Q: A phenylalanine sits on a strand of the target, a bacterial T9SS type A sorting domain-containing protein, facing a nanobody's binding loops.

The target sequence is: MPTEYKLEQNYPNPFNPSTIISYQLPKAGNVTLKVFDVLGREVATLVDEFRTAGSYEVEFNPASSIKNPASGIYFYQLKAGEFVETKKMLLLK

The starting nanobody is: QVQLVESGGGLVQVGGSLRLSCVVSGSVSGMILMGWYRQAPGKRREMVADIFIGGNANYAGSVKGRFTISRDNAKKTSYLQMNNVKPEDTGVYYCRLMDEDDYWGQGTQVTVSS

Computed backbone of the complex, before any changes:
Amino acid sequence: MPTEYKLEQNYPNPFNPSTIISYQLPKAGNVTLKVFDVLGREVATLVDEFRTAGSYEVEFNPASSIKNPASGIYFYQLKAGEFVETKKMLLLK
Amino acid sequence: QVQLVESGGGLVQVGGSLRLSCVVSGSVSGMILMGWYRQAPGKRREMVADIFIGGNANYAGSVKGRFTISRDNAKKTSYLQMNNVKPEDTGVYYCRLMDEDDYWGQGTQVTVSS
Repeated sequence: MPTEYKLEQNYPNPFNPSTIISYQLPKAGNVTLKVFDVLGREVATLVDEFRTAGSYEVEFNPASSIKNPASGIYFYQLKAGEFVETKKMLLLK
Repeated sequence: QVQLVESGGGLVQVGGSLRLSCVVSGSVSGMILMGWYRQAPGKRREMVADIFIGGNANYAGSVKGRFTISRDNAKKTSYLQMNNVKPEDTGVYYCRLMDEDDYWGQGTQVTVSS
């Protein structure tokens, strides 16, 4: 049972074509996990649902949500209750 | 060579306002995402707000509607306007710059007194 919120660095990083984003929740609540490009535009929503306490993994494959995704930096942001955290990841096609 | 210097911290009364500034010095390839984080005694560092170079901002739920992040790209500066402050806003506030690398400032203390 996690005792704290945590957003982990994606693995692999750099990645091609996909990567795994891991996070943990100490209590239940609504969770969003969104991906942004370097202009701050939301390019994917990986999680947008109620989740119970626990540890989670989600796969990000840019081709599933972005037409012709460019190599470069992307940002992923977890929001869970009052917890908000942003990390970056590098796509190398 | 890249340095982030926070200023504007100090003592503020409950319900009052305070403006934090973070100036970036040195050469960066781009100032893609600037942010403010805070750490209260005995707690983990938490995100307060961040703002992308294009102006899109995100906020922690606990500060939404009370705090505003902004940036002046010409001055390589981000600002955190803290309005209607509460005791739980007390802590050390850190500036963050996420570019190709990840940079942090040294922190500035904000103390909310009743």

How do they meet?

A: All structures and binding outcomes here come from computer prediction, not from experiment. With each chain numbered sequentially, that target residue is Phe75, and the nanobody's Ile32, Leu33, Phe52 and Met98 rest against it. The CDR3 backbone hydrogen-bonds to target Lys88. Each trial is compared with the parent sequence, the best design so far.

Q: What does L33P/D99L do?

A: It is predicted to weaken binding. Leu33 in CDR1 lies against target Phe75, and Asp99 in CDR3 bonds through its backbone to target Lys88. The variant has no reliable pose, and neither mutation can be blamed alone.

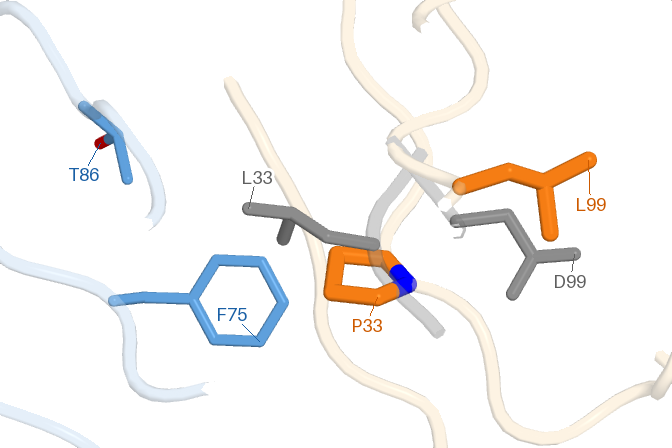
L33P/D99L near target Phe75 and Thr86, with old side chains gray, new ones orange and target residues blue. Only one of the repeated predictions is pictured each time, with dashes for its possible hydrogen bonds; the description keeps to bonds found in a majority of the models.

Q: And F52D, in CDR2?

A: Predicted binding weakens sharply, with no dependable pose. Phe52 covers target Phe36, Leu39, Gly40 and Phe75, a largely nonpolar patch that probably suits a small, charged side chain poorly.

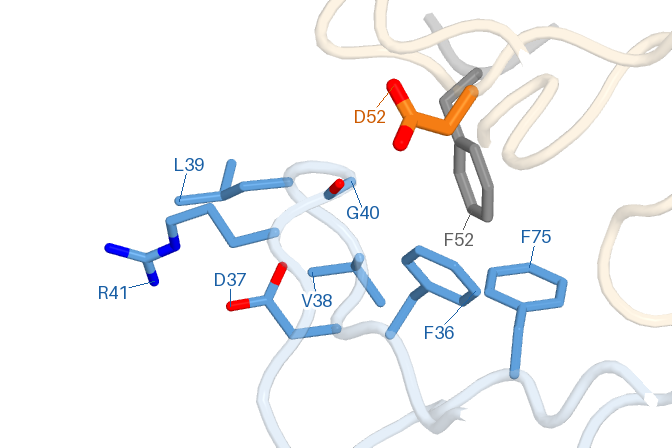
F52D beside target Phe36 through Arg41, and Phe75.

Q: How does M98L/D101T fare in CDR3?

A: Weaker binding is predicted. Leu98 keeps methionine's contacts with target Phe75 and Lys88 but loses Lys87, while Thr101 lacks aspartate's backbone bond to Lys88. Framework Tyr37 also loses its bond to target Glu85.

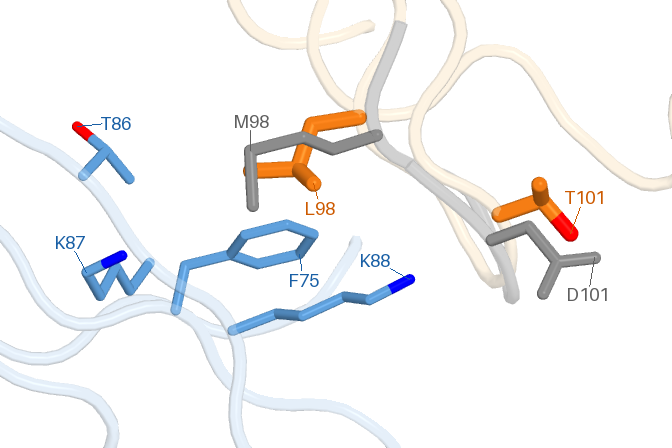
M98L/D101T with target Phe75, Thr86, Lys87 and Lys88.

Q: What about F52P?

A: This is predicted to weaken binding greatly, leaving the pose uncertain. Proline probably cannot cover target Phe36 and Phe75 as the aromatic ring does, and it also constrains the backbone.

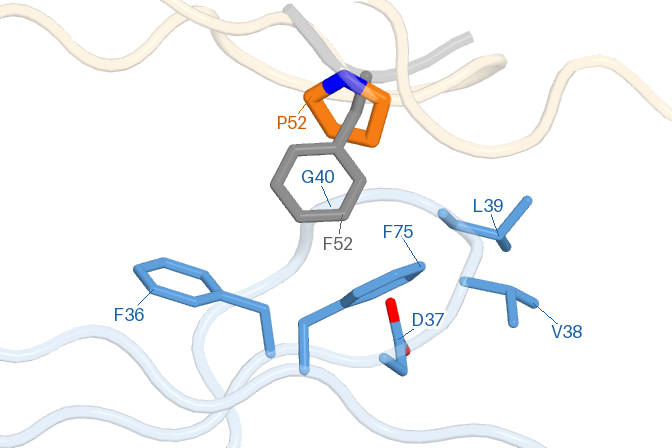
F52P near target Phe36 through Gly40, and Phe75.

Q: What happens with D50F?

A: The prediction is weaker binding. Asp50 in CDR2 hydrogen-bonds to target Thr86, which phenylalanine's side chain cannot do. Its bulk may also matter, but no trustworthy pose emerges to show this.

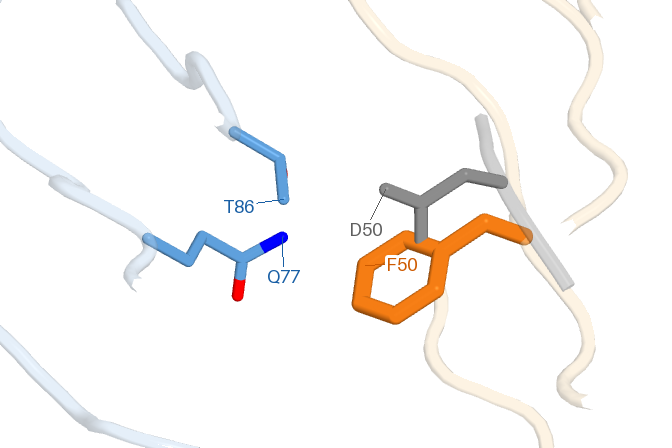
D50F beside target Gln77 and Thr86.

Q: And F52W?

A: Predicted binding is essentially unchanged. Tryptophan still covers target Phe36, Gly40 and Phe75, though not Leu39, suggesting that another aromatic ring can serve. The nanobody's Leu33, Tyr37 and Asp50 lose contacts without evident net cost, and Phe52 stays.

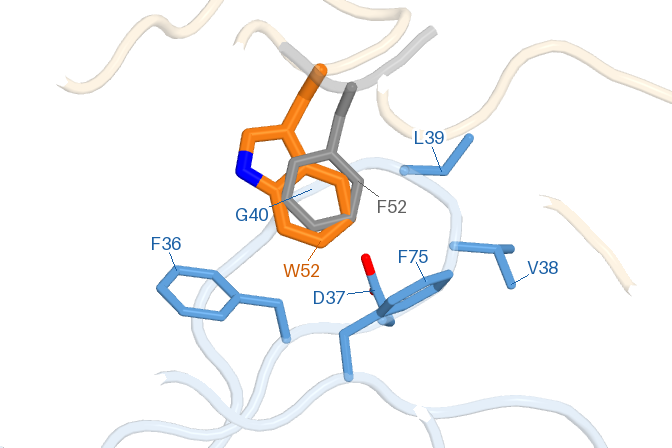
F52W with target Phe36 through Gly40, and Phe75.

Q: What does L33I/F52I give?

A: Much weaker predicted binding, and no convincing pose. Both original residues touch target Phe75. The replacements are still hydrophobic, so shape may be the difficulty, though their effects cannot be separated.

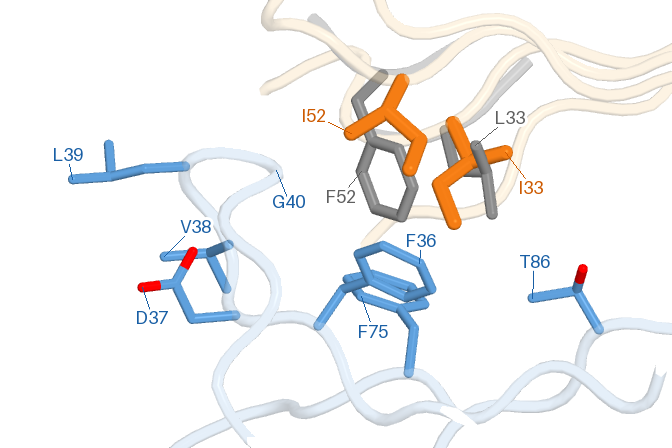
L33I/F52I near target Phe36 through Gly40, Phe75 and Thr86.

Q: How about N58L, in CDR2?

A: It makes little predicted difference. The side chain trades target Gln77 for Phe36. Framework Tyr37 and Ser62 lose hydrogen bonds, and framework Glu46 approaches the like-charged target Glu82, perhaps offsetting the new nonpolar contact.

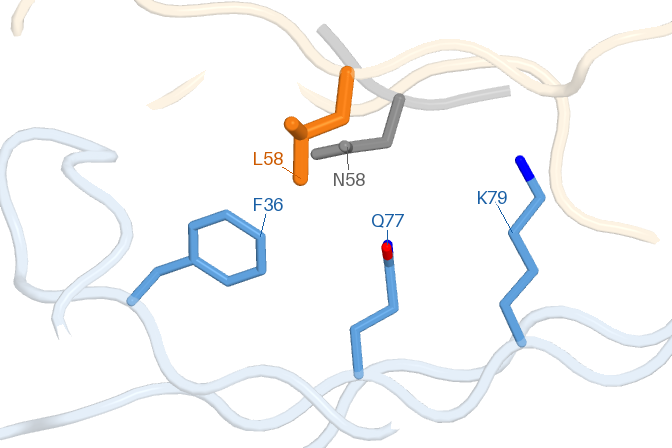
N58L among target Phe36, Gln77 and Lys79.

Q: And Y59V/E100G?

A: The pair is predicted to weaken binding. Tyr59 in CDR2 only grazes target Lys79 and Val84, and valine grazes just Val84. Gly100 retains the backbone bond to target Lys88. Elsewhere, nanobody Asn58 gains a hydrogen bond while Phe52 and Ser62 lose contacts, so the cause is unclear.

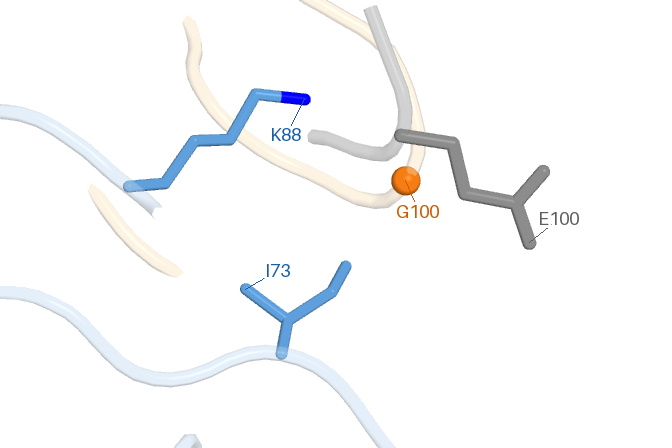
E100G near target Ile73 and Lys88.

Q: What comes of N58G/D101E?

A: Binding is predicted to stay about level. Gly58 gives up the contact with target Gln77, and the backbone bonds from nanobody positions 99 and 101 to target Lys88 disappear. Those contacts seem dispensable here.

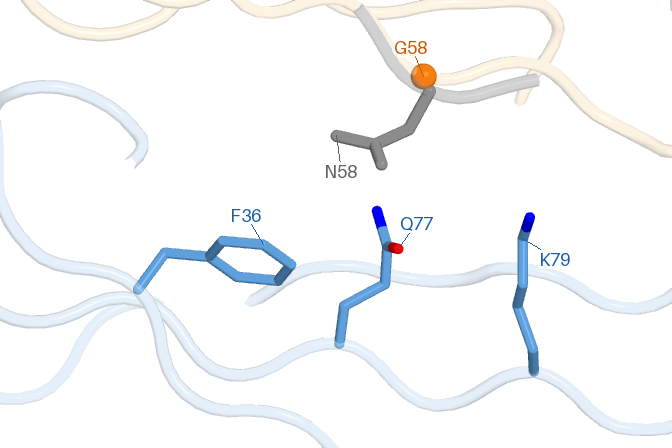
N58G with target Phe36, Gln77 and Lys79.

Q: What about D99W/E100W?

A: No appreciable change is predicted. Both tryptophans keep the backbone bonds to target Lys88 and reach target Ile73, with Trp99 also touching Val38 and Trp100 touching Leu90. The added contact brings no clear benefit, so the starting design remains the parent sequence.

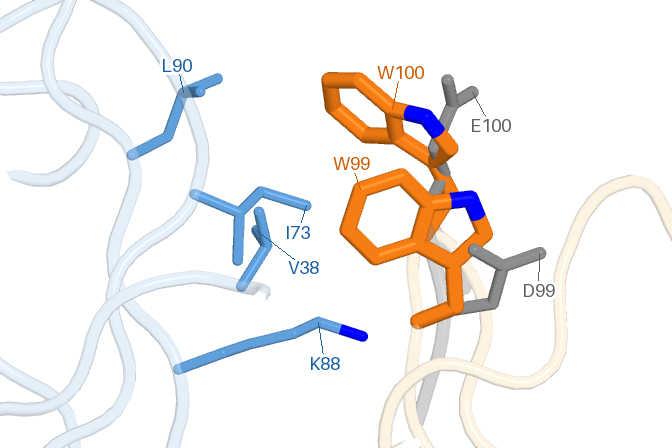
D99W/E100W with target Val38, Ile73, Lys88 and Leu90.

Q: And I32L, in CDR1?

A: It is predicted to strengthen binding, and joins the parent sequence. Both isomers touch target Val38 and Phe75, so the contacts alone do not explain the gain. Leucine branches farther from the backbone and may fit this surface better.

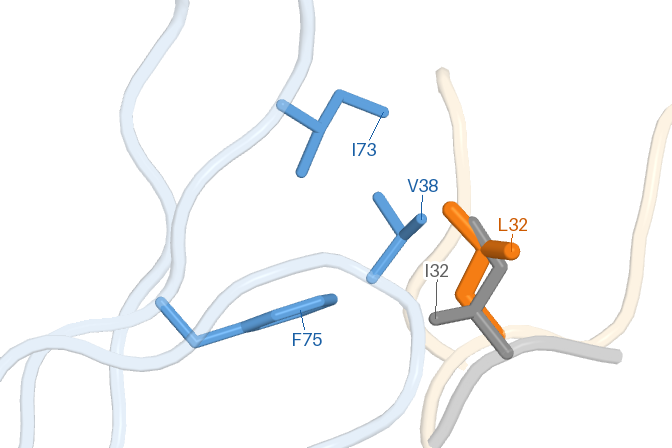
I32L beside target Val38, Ile73 and Phe75.

Q: What does G54S do?

A: Predicted binding hardly moves. Gly54 in CDR2 only brushes target Leu39, whereas serine rests against it and hydrogen-bonds to its backbone. That is not enough for the mutation to be kept.

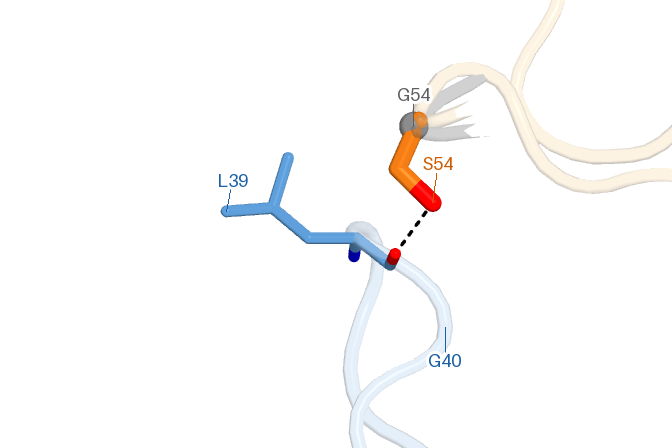
G54S next to target Leu39 and Gly40.

Q: And G54S/D99S?

A: Together they are predicted to strengthen binding, and both enter the parent sequence. Ser54 again bonds to the backbone of target Leu39. Nanobody position 99 only skims target Ile73 and Lys88, before and after. Since G54S alone is neutral, the gain appears to need D99S, for reasons the contacts do not reveal.

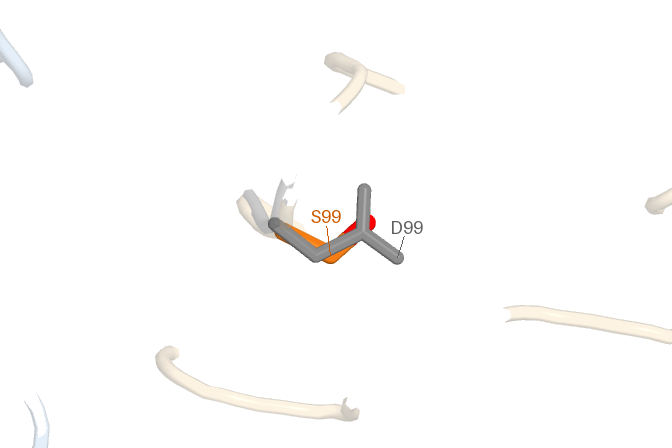
D99S, with no target residue close enough to be drawn.

Q: How does S54N fare?

A: Stronger binding is predicted, and Asn54 is carried forward. Where serine bonds only to target Leu39, asparagine nestles against Leu39 and Gly40 and bonds to the backbone of both, its own backbone also pairing with Leu39. The longer polar side chain seems well matched to this loop. Nanobody Asn58 also gains a bond to target Lys79, while Phe52 leaves Leu39.

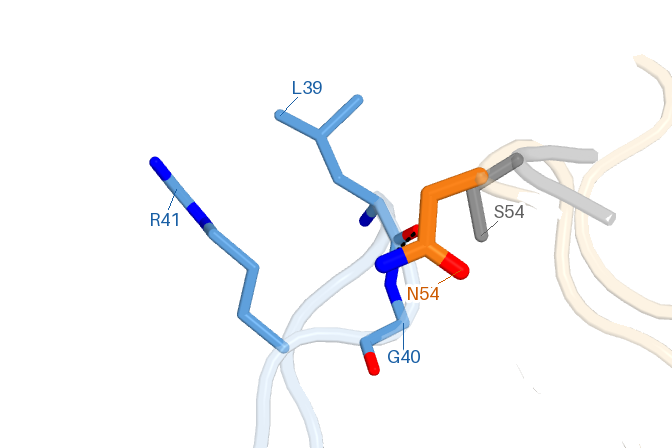
S54N with target Leu39, Gly40 and Arg41.

Q: What about L32V?

A: Valine is predicted to weaken binding. It still touches target Val38 and Phe75, but nanobody Asn54 loses its backbone pairing with target Leu39. Like isoleucine, valine branches next to the backbone, which may fit less well here.

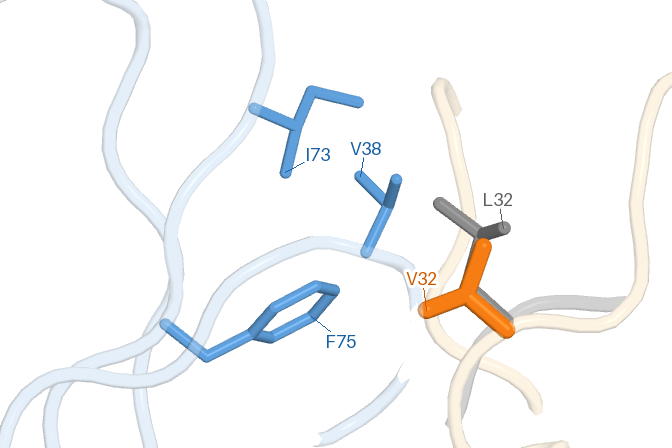
L32V near target Val38, Ile73 and Phe75.

Q: And L32Y/L33F?

A: The predicted result is about even, so both leucines stay. Tyr32 adds target Ile73 to Val38 and Phe75, while Phe33 keeps leucine's contacts with target Phe75 and Thr86. Other contacts come and go, but there seems to be room for rings.

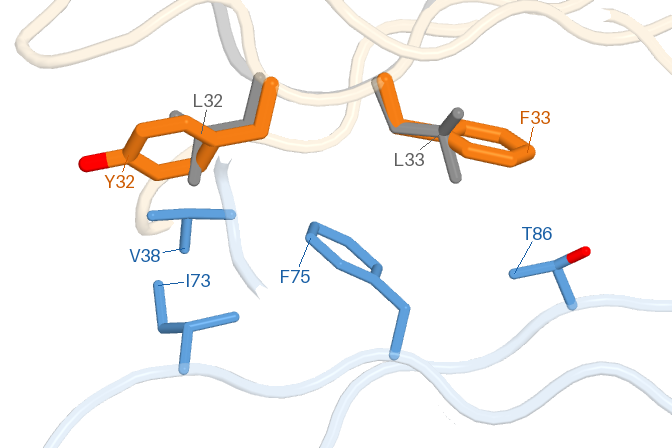
L32Y/L33F with target Val38, Ile73, Phe75 and Thr86.

Q: What does F52L do?

A: It is predicted to weaken binding severely. Leucine touches the same target Phe36, Gly40 and Phe75, yet nanobody Asn54 loses its backbone pairing with target Leu39, and Asn56 its bond to Gly40. A broad, flat ring may hold CDR2 in place against that loop.

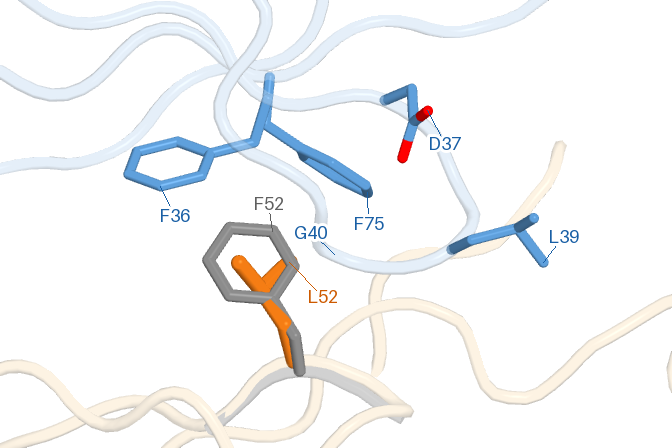
F52L beside target Phe36, Asp37, Leu39, Gly40 and Phe75.

Q: Which design is best overall?

A: The one carrying I32L/G54N/D99S, which has a confidently modelled interface and is predicted to bind far more strongly than the start.

Its sequence is: QVQLVESGGGLVQVGGSLRLSCVVSGSVSGMLLMGWYRQAPGKRREMVADIFINGNANYAGSVKGRFTISRDNAKKTSYLQMNNVKPEDTGVYYCRLMSEDDYWGQGTQVTVSS

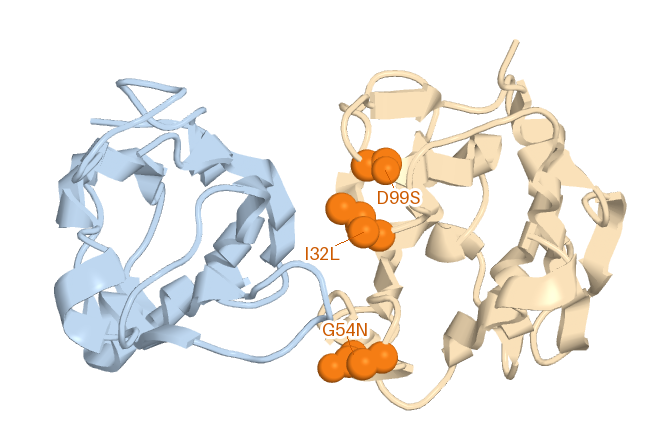
The whole final complex, with the target pale blue, the nanobody pale orange and side chains that differ from the start as orange spheres.

Q: What does this target want from a binder?

A: The predictions favor nonpolar cover for target Phe75 and nearby Phe36 and Val38. Nanobody position 52 needs an aromatic ring, phenylalanine or tryptophan. Position 32 prefers leucine to isoleucine or valine, with Leu33 and Met98 completing the cover.

Around that core, they favor polar partners: Asn54 and Asn56 for the target backbone at Leu39 and Gly40, and Asp50 for target Thr86. CDR3 meets target Lys88 through its backbone and accepts varied side chains, with Ser99 favored alongside the change at 54.

The predictions argue most strongly against a non-aromatic residue at 52, and also against phenylalanine at 50. Extra aromatic bulk at 32 and 33, or at 99 and 100, adds contact without improving predicted binding.